Scientist: What surface does this minibinder cover on its target, the DUF5004 domain-containing protein from an unclassified Bacteroides?

The target sequence is: MKTIKYISLLLIAILGLSSCQDDDYEVGTPFNKVEGVMGDWSVKSVLLMNEAGEQMDITSYFDFATFKINFKDDNTFEVTGNAPDFIGMATGTWSLDDAEAPMTVLLKNGDAKSQFGLVAPPRKGTNLKIKYVRMVGDEAIATYIYELSQN

The 90-residue starting binder is: MLKYATLEEYKKREKEVLKELGGKFAKAVRLVLPIMLYPIDSEEYEKHMKEFIKIVKESKNEKELDEKLAKFMKKFGKFLKKLREEEKKQ

Predicted complex (target, then binder):
């Protein structure tokens, strides 16, 4: 009942750990986040959220059909079409706040600067989910979640 | 002169709008109303706010509301973009 019980629980955990051994190693070996941001993107959807956790799809509120943003491997970016206002510039350089655990994309062109959040670690082959938090003073009054898809 | 609404002005106006709408579509109103916060050109701001209120009052269900709000918000977004471009020239 003592040691045998714990061995049985450990064996169940070890069987799950055949996947978790891969997961444990893969958790310690991060995928390339820069490559997750790179690409030519269009808007798939826009979700509006408030602090109460209420949400609604507001994709139809925008004319983003022509919007494209290209994040290049030389750390430049280019915007064409009708961009979200928070982007703030058509060309410039882009960077991540942290290459291993990015939470923020930083855009710069001379004195022009902007930034936006990442909803999740960016991963090559998946849609890019970014967020913009609108502040009034120190209060977040709305969060826009943009899901972007590759062209 | 362009001036963004302060938190106090936003909360005061939000209260007034919610009271006038009597709780109709309250979730959508709470979610959308912050989008209406923009630099105050008093005449244009109130024009757009009155149109928003009219849409909410006249809509019979959430489908009609969403369709009308989408059309309104596309116009409003173009107006805001134009306004921000003019602000940059100042």
């Amino acid at each position: 009942m003592k040691t045998i019980k714990y061995i049985s629980l450990l064996l169940i955990a070890i069987l799950g750990l055949s996947s978790c051994q891969d997961d444990d190693y893969e958790v310690g070996t991060p995928f390339n986040k820069v490559e997750g941001v790179m690409g030519d993107w269009s808007v798939k959807s826009v979700l509006l959220m408030n602090e109460a956790g209420e949400q609604m799809d507001i994709t139809s509120y925008f004319d983003f059909a022509t919007f494209k943003i290209n994040f290049k491997d030389d750390n430049t970016f280019e915007v064409t079409g009708n961009a979200p206002d928070f982007i703030g510039m058509a060309t410039g350089t882009w960077s991540l706040d942290d290459a291993e655990a990015p939470m923020t994309v930083l855009l710069k062109n001379g004195d022009a600067k902007s930034q936006f959040g990442l909803v999740a670690p960016p991963r090559k082959g998946t849609n890019l989910k970014i967020k913009y938090v609108r502040m009034v003073g120190d209060e977040a009054i709305a969060t826009y979640i943009y899901e972007l898809s590759q062209n | 002169m362009l001036k963004y609404a302060t938190l106090e002005e936003y909360k005061k106006r939000e209260k007034e709008v919610l009271k006038e709408l009597g709780g109709k579509f309250a979730k959508a109103v709470r979610l959308v109303l912050p989008i209406m916060l923009y630099p105050i050109d008093s005449e244009e701001y109130e024009k757009h706010m009155k149109e928003f209120i009219k849409i909410v009052k006249e809509s019979k269900n959430e489908k009609e509301l969403d369709e009308k709000l989408a059309k309104f918000m596309k116009k409003f977004g173009k107006f805001l973009k134009k306004l921000r471009e003019e602000e940059k020239k100042q």

Colleague: It covers strands bearing both hydrophobic and charged side chains, along with nearby helical and loop residues. The binder's helices 1 and 2 mainly meet the strands, while helix 4 runs past target Tyr61, Asp63 and Asp85. All structures and binding effects here are computed, not measured. Each mutant is compared with the baseline, meaning the best design so far.

Scientist: Does swapping binder Pro34 to Phe impair binding?

Colleague: Yes, predicted binding is severely impaired. Pro34, in helix 2, rests against target Ile141 and makes a backbone hydrogen bond to target Arg134. The mutant has no reliable placement on the target, so perhaps a large aromatic ring cannot fit where compact proline sits.

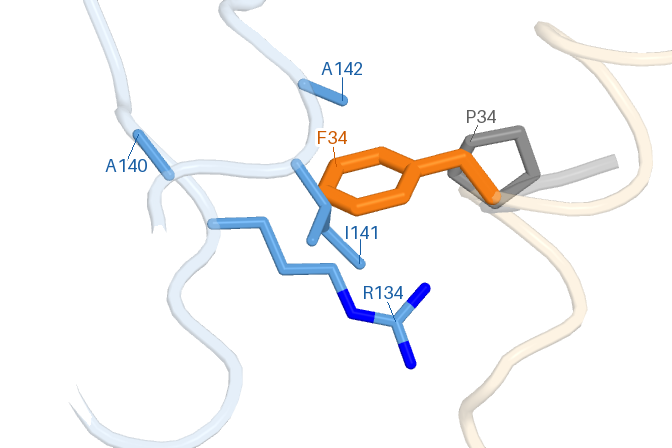
Binder Pro34 to Phe is laid onto the baseline pose, with the old side chain gray, the new one orange, and target residues including Arg134 and Ile141 blue. Throughout, dashed lines are the polar contacts of just the one model drawn; a bond that most other predictions lack is treated as absent in the text.

Scientist: Which direction does binding move with Lys81 to Glu?

Colleague: Downward, in the prediction. Lys81, in helix 4, hydrogen bonds to target Asn82, whereas glutamate finds no lasting partner. Its negative charge may also be unwelcome near target Asp85.

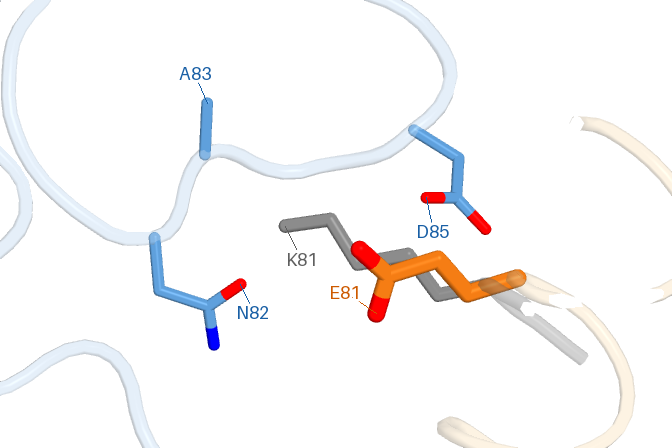
Binder Lys81 to Glu is shown with target Asn82, Ala83 and Asp85.

Scientist: Could Ile35 to Phe boost affinity for the target?

Colleague: No, it is expected to reduce binding sharply. Ile35, in helix 2, lies against target Tyr144, and with phenylalanine the bound arrangement becomes uncertain. Both residues are hydrophobic, which suggests that size or shape is the difficulty.

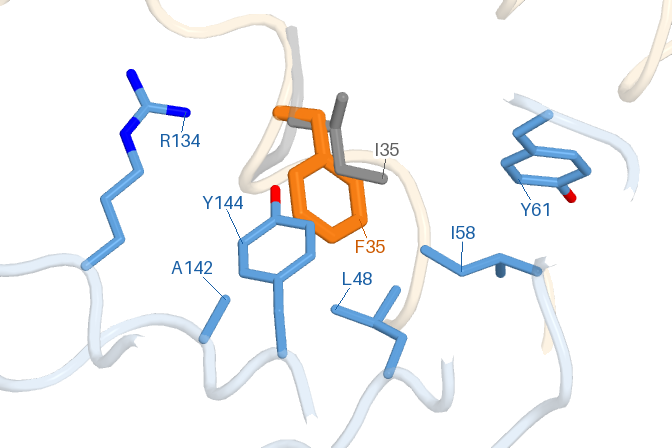
Binder Ile35 to Phe is laid onto the baseline pose near target Leu48, Ile58, Tyr61 and Tyr144.

Scientist: Does Leu69 to Val weaken binding?

Colleague: Yes, modelled binding is much weaker. Either side chain at this helix 4 position touches target Tyr61. Over in helix 2, however, binder Leu31 loses target Leu48 and Met49, and binder Val32 loses target Met56. The shorter valine may change how both helices settle.

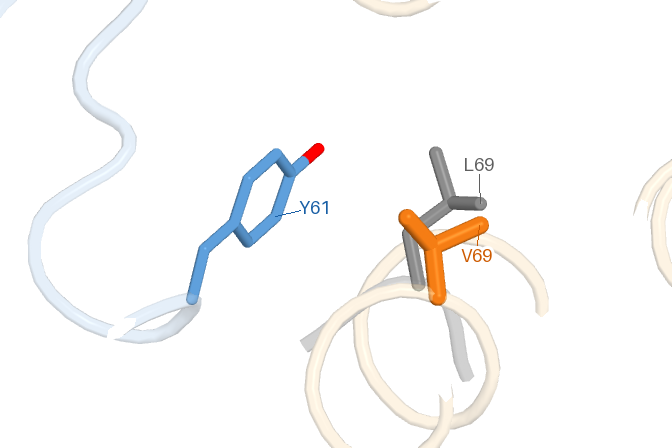
Binder Leu69 to Val is shown beside target Tyr61.

Scientist: Which way does binding go with Leu69 to Ile?

Colleague: Steeply downward, by prediction. Isoleucine still meets target Tyr61, but binder Leu31 again loses target Leu48 and Met49, and binder Lys74 loses Tyr61. Isoleucine is as large as leucine, so volume cannot explain both swaps. Valine and isoleucine both branch next to the backbone, a shape that may suit this helical site poorly.

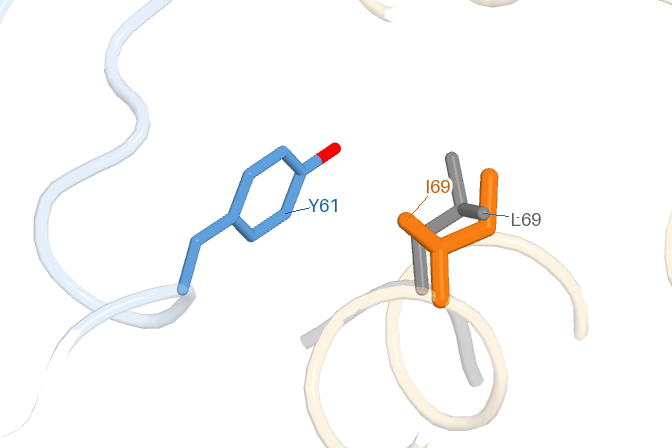
Binder Leu69 to Ile is shown beside target Tyr61.

Scientist: Could Lys74 to Phe strengthen binding?

Colleague: No, computed binding falls a long way. Lys74, in helix 4, lies along target Tyr61, Phe62 and Asp63 and forms a salt bridge with Asp63. Phenylalanine touches only the latter two and has no charge to pair with the aspartate, a likely cost. Binder Leu31 also loses target Met49, and binder Ala70 loses target Ser60.

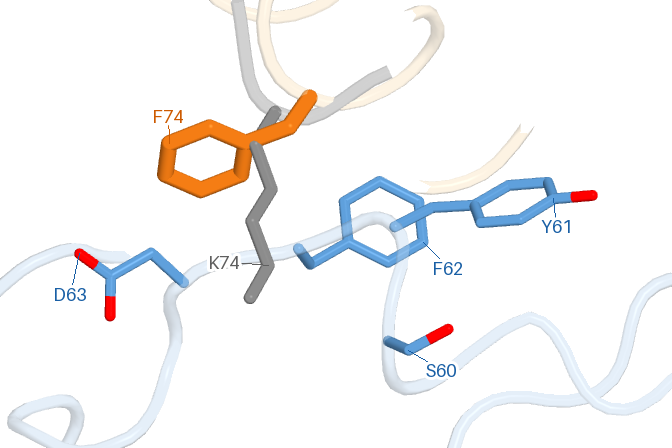
Binder Lys74 to Phe is shown with target Ser60, Tyr61, Phe62 and Asp63.

Scientist: Is binding impaired by Arg30 to Pro?

Colleague: Yes, heavily, according to the prediction. Arg30 forms a salt bridge with target Glu54, and the mutant yields no dependable complex. Proline removes the charge and lacks the backbone amide hydrogen that helices rely on, so it may distort helix 2 as well.

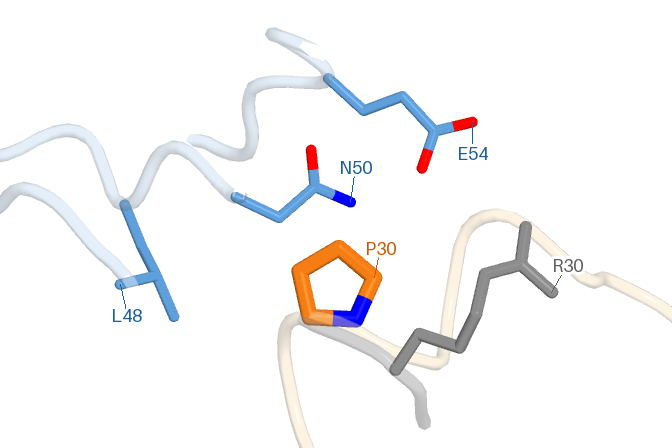
Binder Arg30 to Pro is shown with target Leu48, Asn50 and Glu54.

Scientist: Where does binding move with Leu31 to Tyr?

Colleague: Far downward, as modelled. From helix 2, Leu31 reaches target Leu48, Met49, Asn50, Glu54, Gln55 and Met56. With tyrosine, no clear binding position emerges. Its long, rigid ring may be too bulky to nestle against those strands.

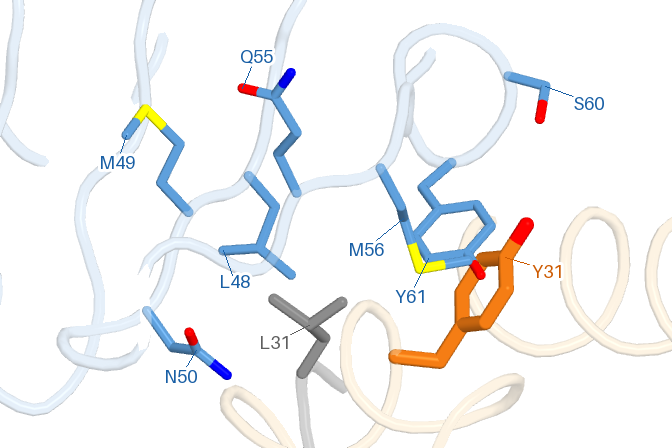
Binder Leu31 to Tyr is laid onto the baseline pose near target Leu48, Met49, Asn50 and Met56.

Scientist: Could Ala28 to Val boost binding?

Colleague: Yes, it is predicted to boost binding, and this mutant becomes the baseline. Alanine and valine at this helix 2 position both contact target Met56. The partner is unchanged, but valine's extra carbons plausibly fit more snugly against the hydrophobic methionine.

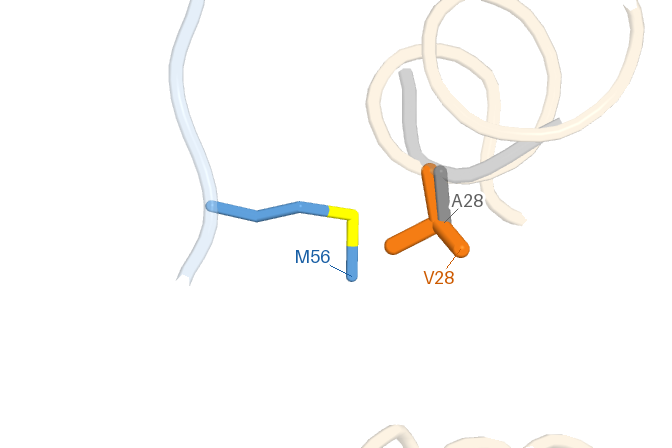
Binder Ala28 to Val is shown beside target Met56.

Scientist: With Val28 in place, does Arg30 to Pro impair binding?

Colleague: Yes, the predicted loss is again large. Arginine's salt bridge to target Glu54 is removed, and the binder cannot be placed with confidence. Val28 apparently does not compensate for a proline in the same helix.

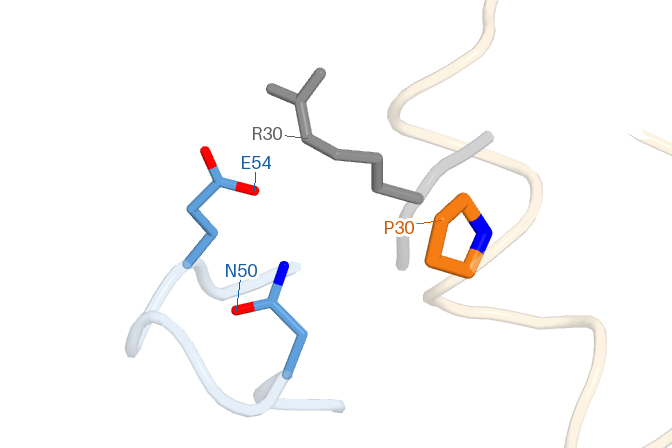
Binder Arg30 to Pro is shown with target Asn50 and Glu54.

Scientist: Which direction does Leu31 to Asp take binding?

Colleague: Sharply downward, by computation. Leucine's broad contact with the target strands, including Leu48 and Met56, gives way to an uncertain pose. Burying a charge there is probably costly. Together with the tyrosine mutant, this suggests a need for a nonpolar side chain of moderate size.

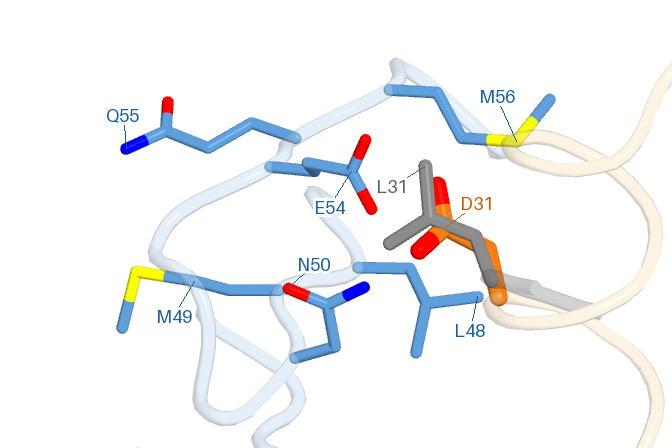
Binder Leu31 to Asp is laid onto the baseline pose near target Leu48, Asn50, Glu54 and Met56.

Scientist: Could Lys74 to Phe raise affinity on the Val28 baseline?

Colleague: No, it is expected to lower it. Here lysine touches target Tyr61 and Asp63, pairing with the aspartate's charge. Phenylalanine touches target Phe62 and Asp63 without that salt bridge. The drop is milder than before, but again points to the value of the charge pair.

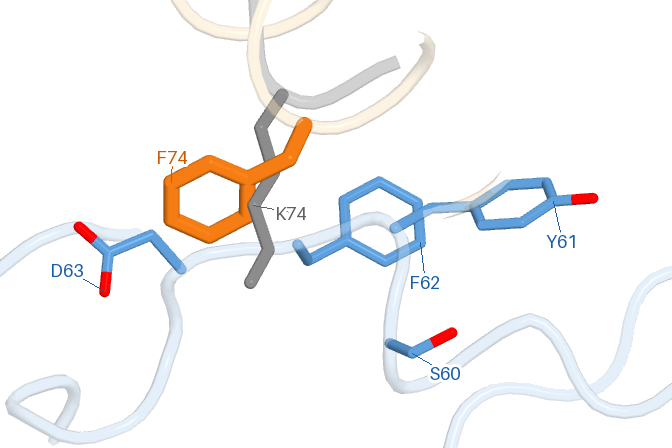
Binder Lys74 to Phe is shown near target Ser60, Tyr61, Phe62 and Asp63.

Scientist: Does Met73 to Phe impair binding?

Colleague: No, it improves predicted binding, so Phe73 joins Val28 in the baseline. Both side chains reach from helix 4 to target Tyr61, and an aromatic ring may complement the tyrosine better. Binder Asp66 gains a hydrogen bond to Tyr61, and binder Lys74 regains target Phe62. Meanwhile binder Val32 loses Tyr61 and binder Pro34 loses target Ile141, so the benefit may involve a wider adjustment.

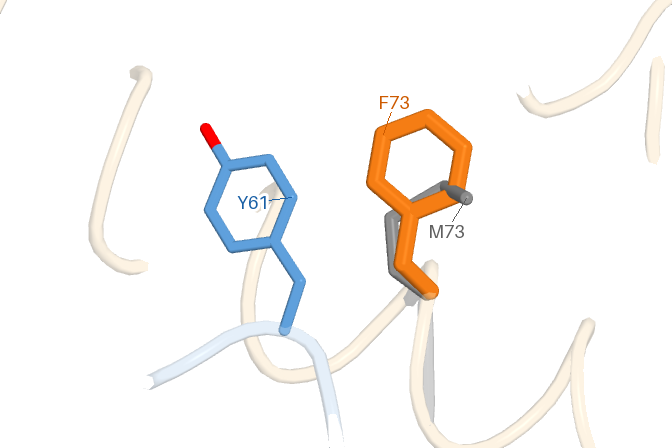
Binder Met73 to Phe is shown beside target Tyr61, with the old binder laid onto the new pose.

Scientist: Which way does binding shift with Tyr10 to Glu?

Colleague: Strongly downward, in the model. Tyr10, in helix 1, covers target Val136 and Ile141 in this baseline. Glutamate trades those contacts for a salt bridge with target Arg134, which seemingly cannot repay the loss of hydrophobic packing.

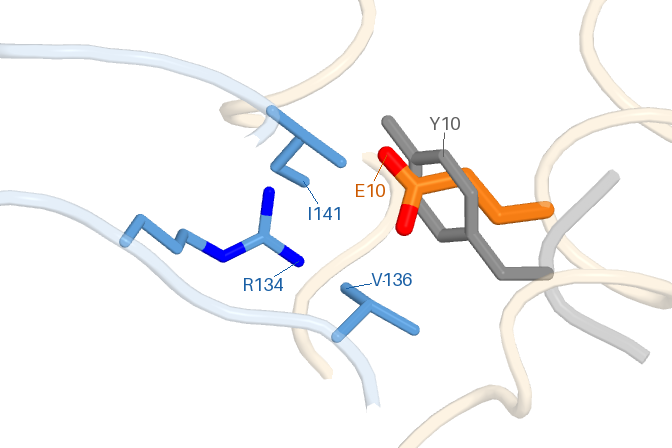
Binder Tyr10 to Glu is shown with target Arg134, Val136 and Ile141.

Scientist: Could Ile35 to Phe boost binding alongside Val28 and Phe73?

Colleague: No, predicted binding is greatly reduced. Isoleucine now touches target Leu48 and Tyr144. Phenylalanine keeps both and adds target Ile58 and Tyr61, while binder Pro34 recovers target Ile141. These contacts do not explain the decline, although a strained fit would be consistent with both mutants at this position.

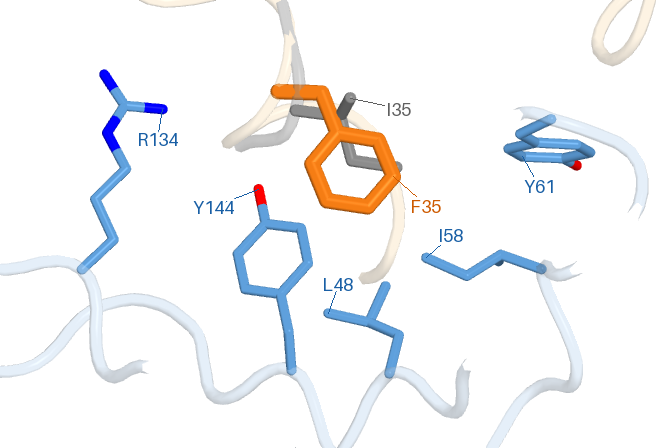
Binder Ile35 to Phe is shown among target Leu48, Ile58, Tyr61 and Tyr144.

Scientist: Does Phe73 to Val weaken binding?

Colleague: Yes, computed binding is far weaker. Valine still reaches target Tyr61, but binder Val32 loses target Met56 and binder Ala70 loses target Ser60. With phenylalanine ahead of methionine and well ahead of valine, the site appears to reward a broad surface against the tyrosine.

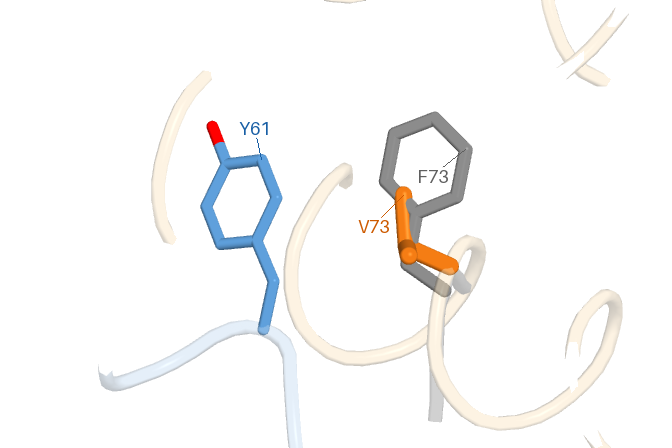
Binder Phe73 to Val is shown beside target Tyr61.

Scientist: Which direction does binding move with Lys74 to Gln?

Colleague: Downward, by a wide predicted margin. Glutamine stays against target Tyr61 and Phe62 and hydrogen bonds to the backbone of target Ser60, while its own backbone bonds to that of Tyr61. However, the salt bridge to target Asp63 disappears. Binder Val32 and Ile35 also lose target Met56 and Tyr144, respectively, and binder Leu37 loses its backbone hydrogen bond to target Arg134. As with phenylalanine, the missing charge is a plausible cause.

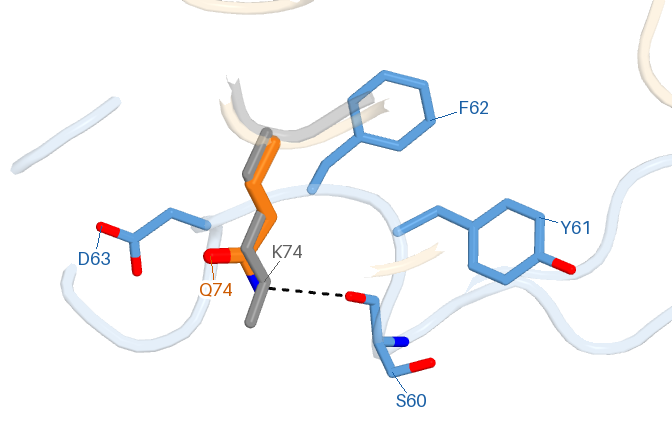
Binder Lys74 to Gln is shown with target Ser60, Tyr61, Phe62 and Asp63.

Scientist: Which design comes out best overall?

Colleague: The one carrying Ala28 to Val and Met73 to Phe. It is predicted to bind far better than the starting design, and its interface is modelled with confidence.

Its sequence is: MLKYATLEEYKKREKEVLKELGGKFAKVVRLVLPIMLYPIDSEEYEKHMKEFIKIVKESKNEKELDEKLAKFFKKFGKFLKKLREEEKKQ

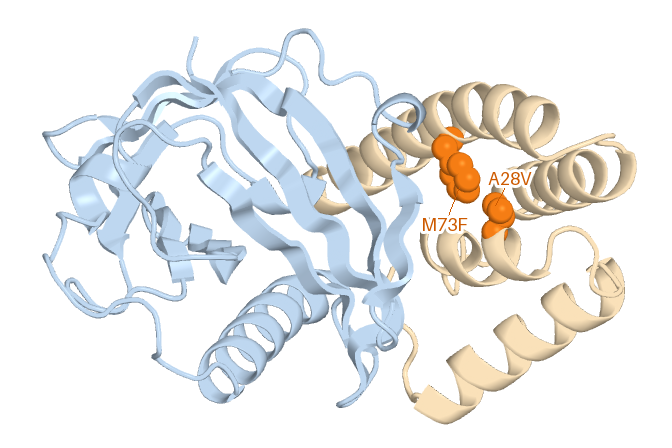
The whole final complex shows the target in pale blue and the binder in pale orange, with binder Val28 and Phe73 as orange spheres.

Scientist: What does this target want from a binder, then?

Colleague: The predictions favor closely fitted hydrophobic side chains. Around target Tyr61, that means an aromatic ring at binder position 73 and leucine at 69. On the strands, it means binder Val28 against target Met56, binder Ile35 against target Leu48 and Tyr144, and binder Tyr10 over target Val136 and Ile141. They also favor keeping the binder's compact Pro34 and its Leu31, although in the final design that leucine touches only target Asn50 and Glu54.

Along helix 4, they favor positive charge, with binder Lys74 facing target Asp63 and binder Lys81 facing target Asn82 and Asp85. Binder Lys11 and Arg84 form salt bridges too, but no swap tests them.

In the binder, the predictions argue against proline at 30, aromatic bulk at 31, 34 or 35, acidic residues at 10, 31 or 81, branching next to the backbone at 69 or 73, and loss of the charge at 74. Both favorable swaps put a larger nonpolar side chain against a target residue that the position already touches.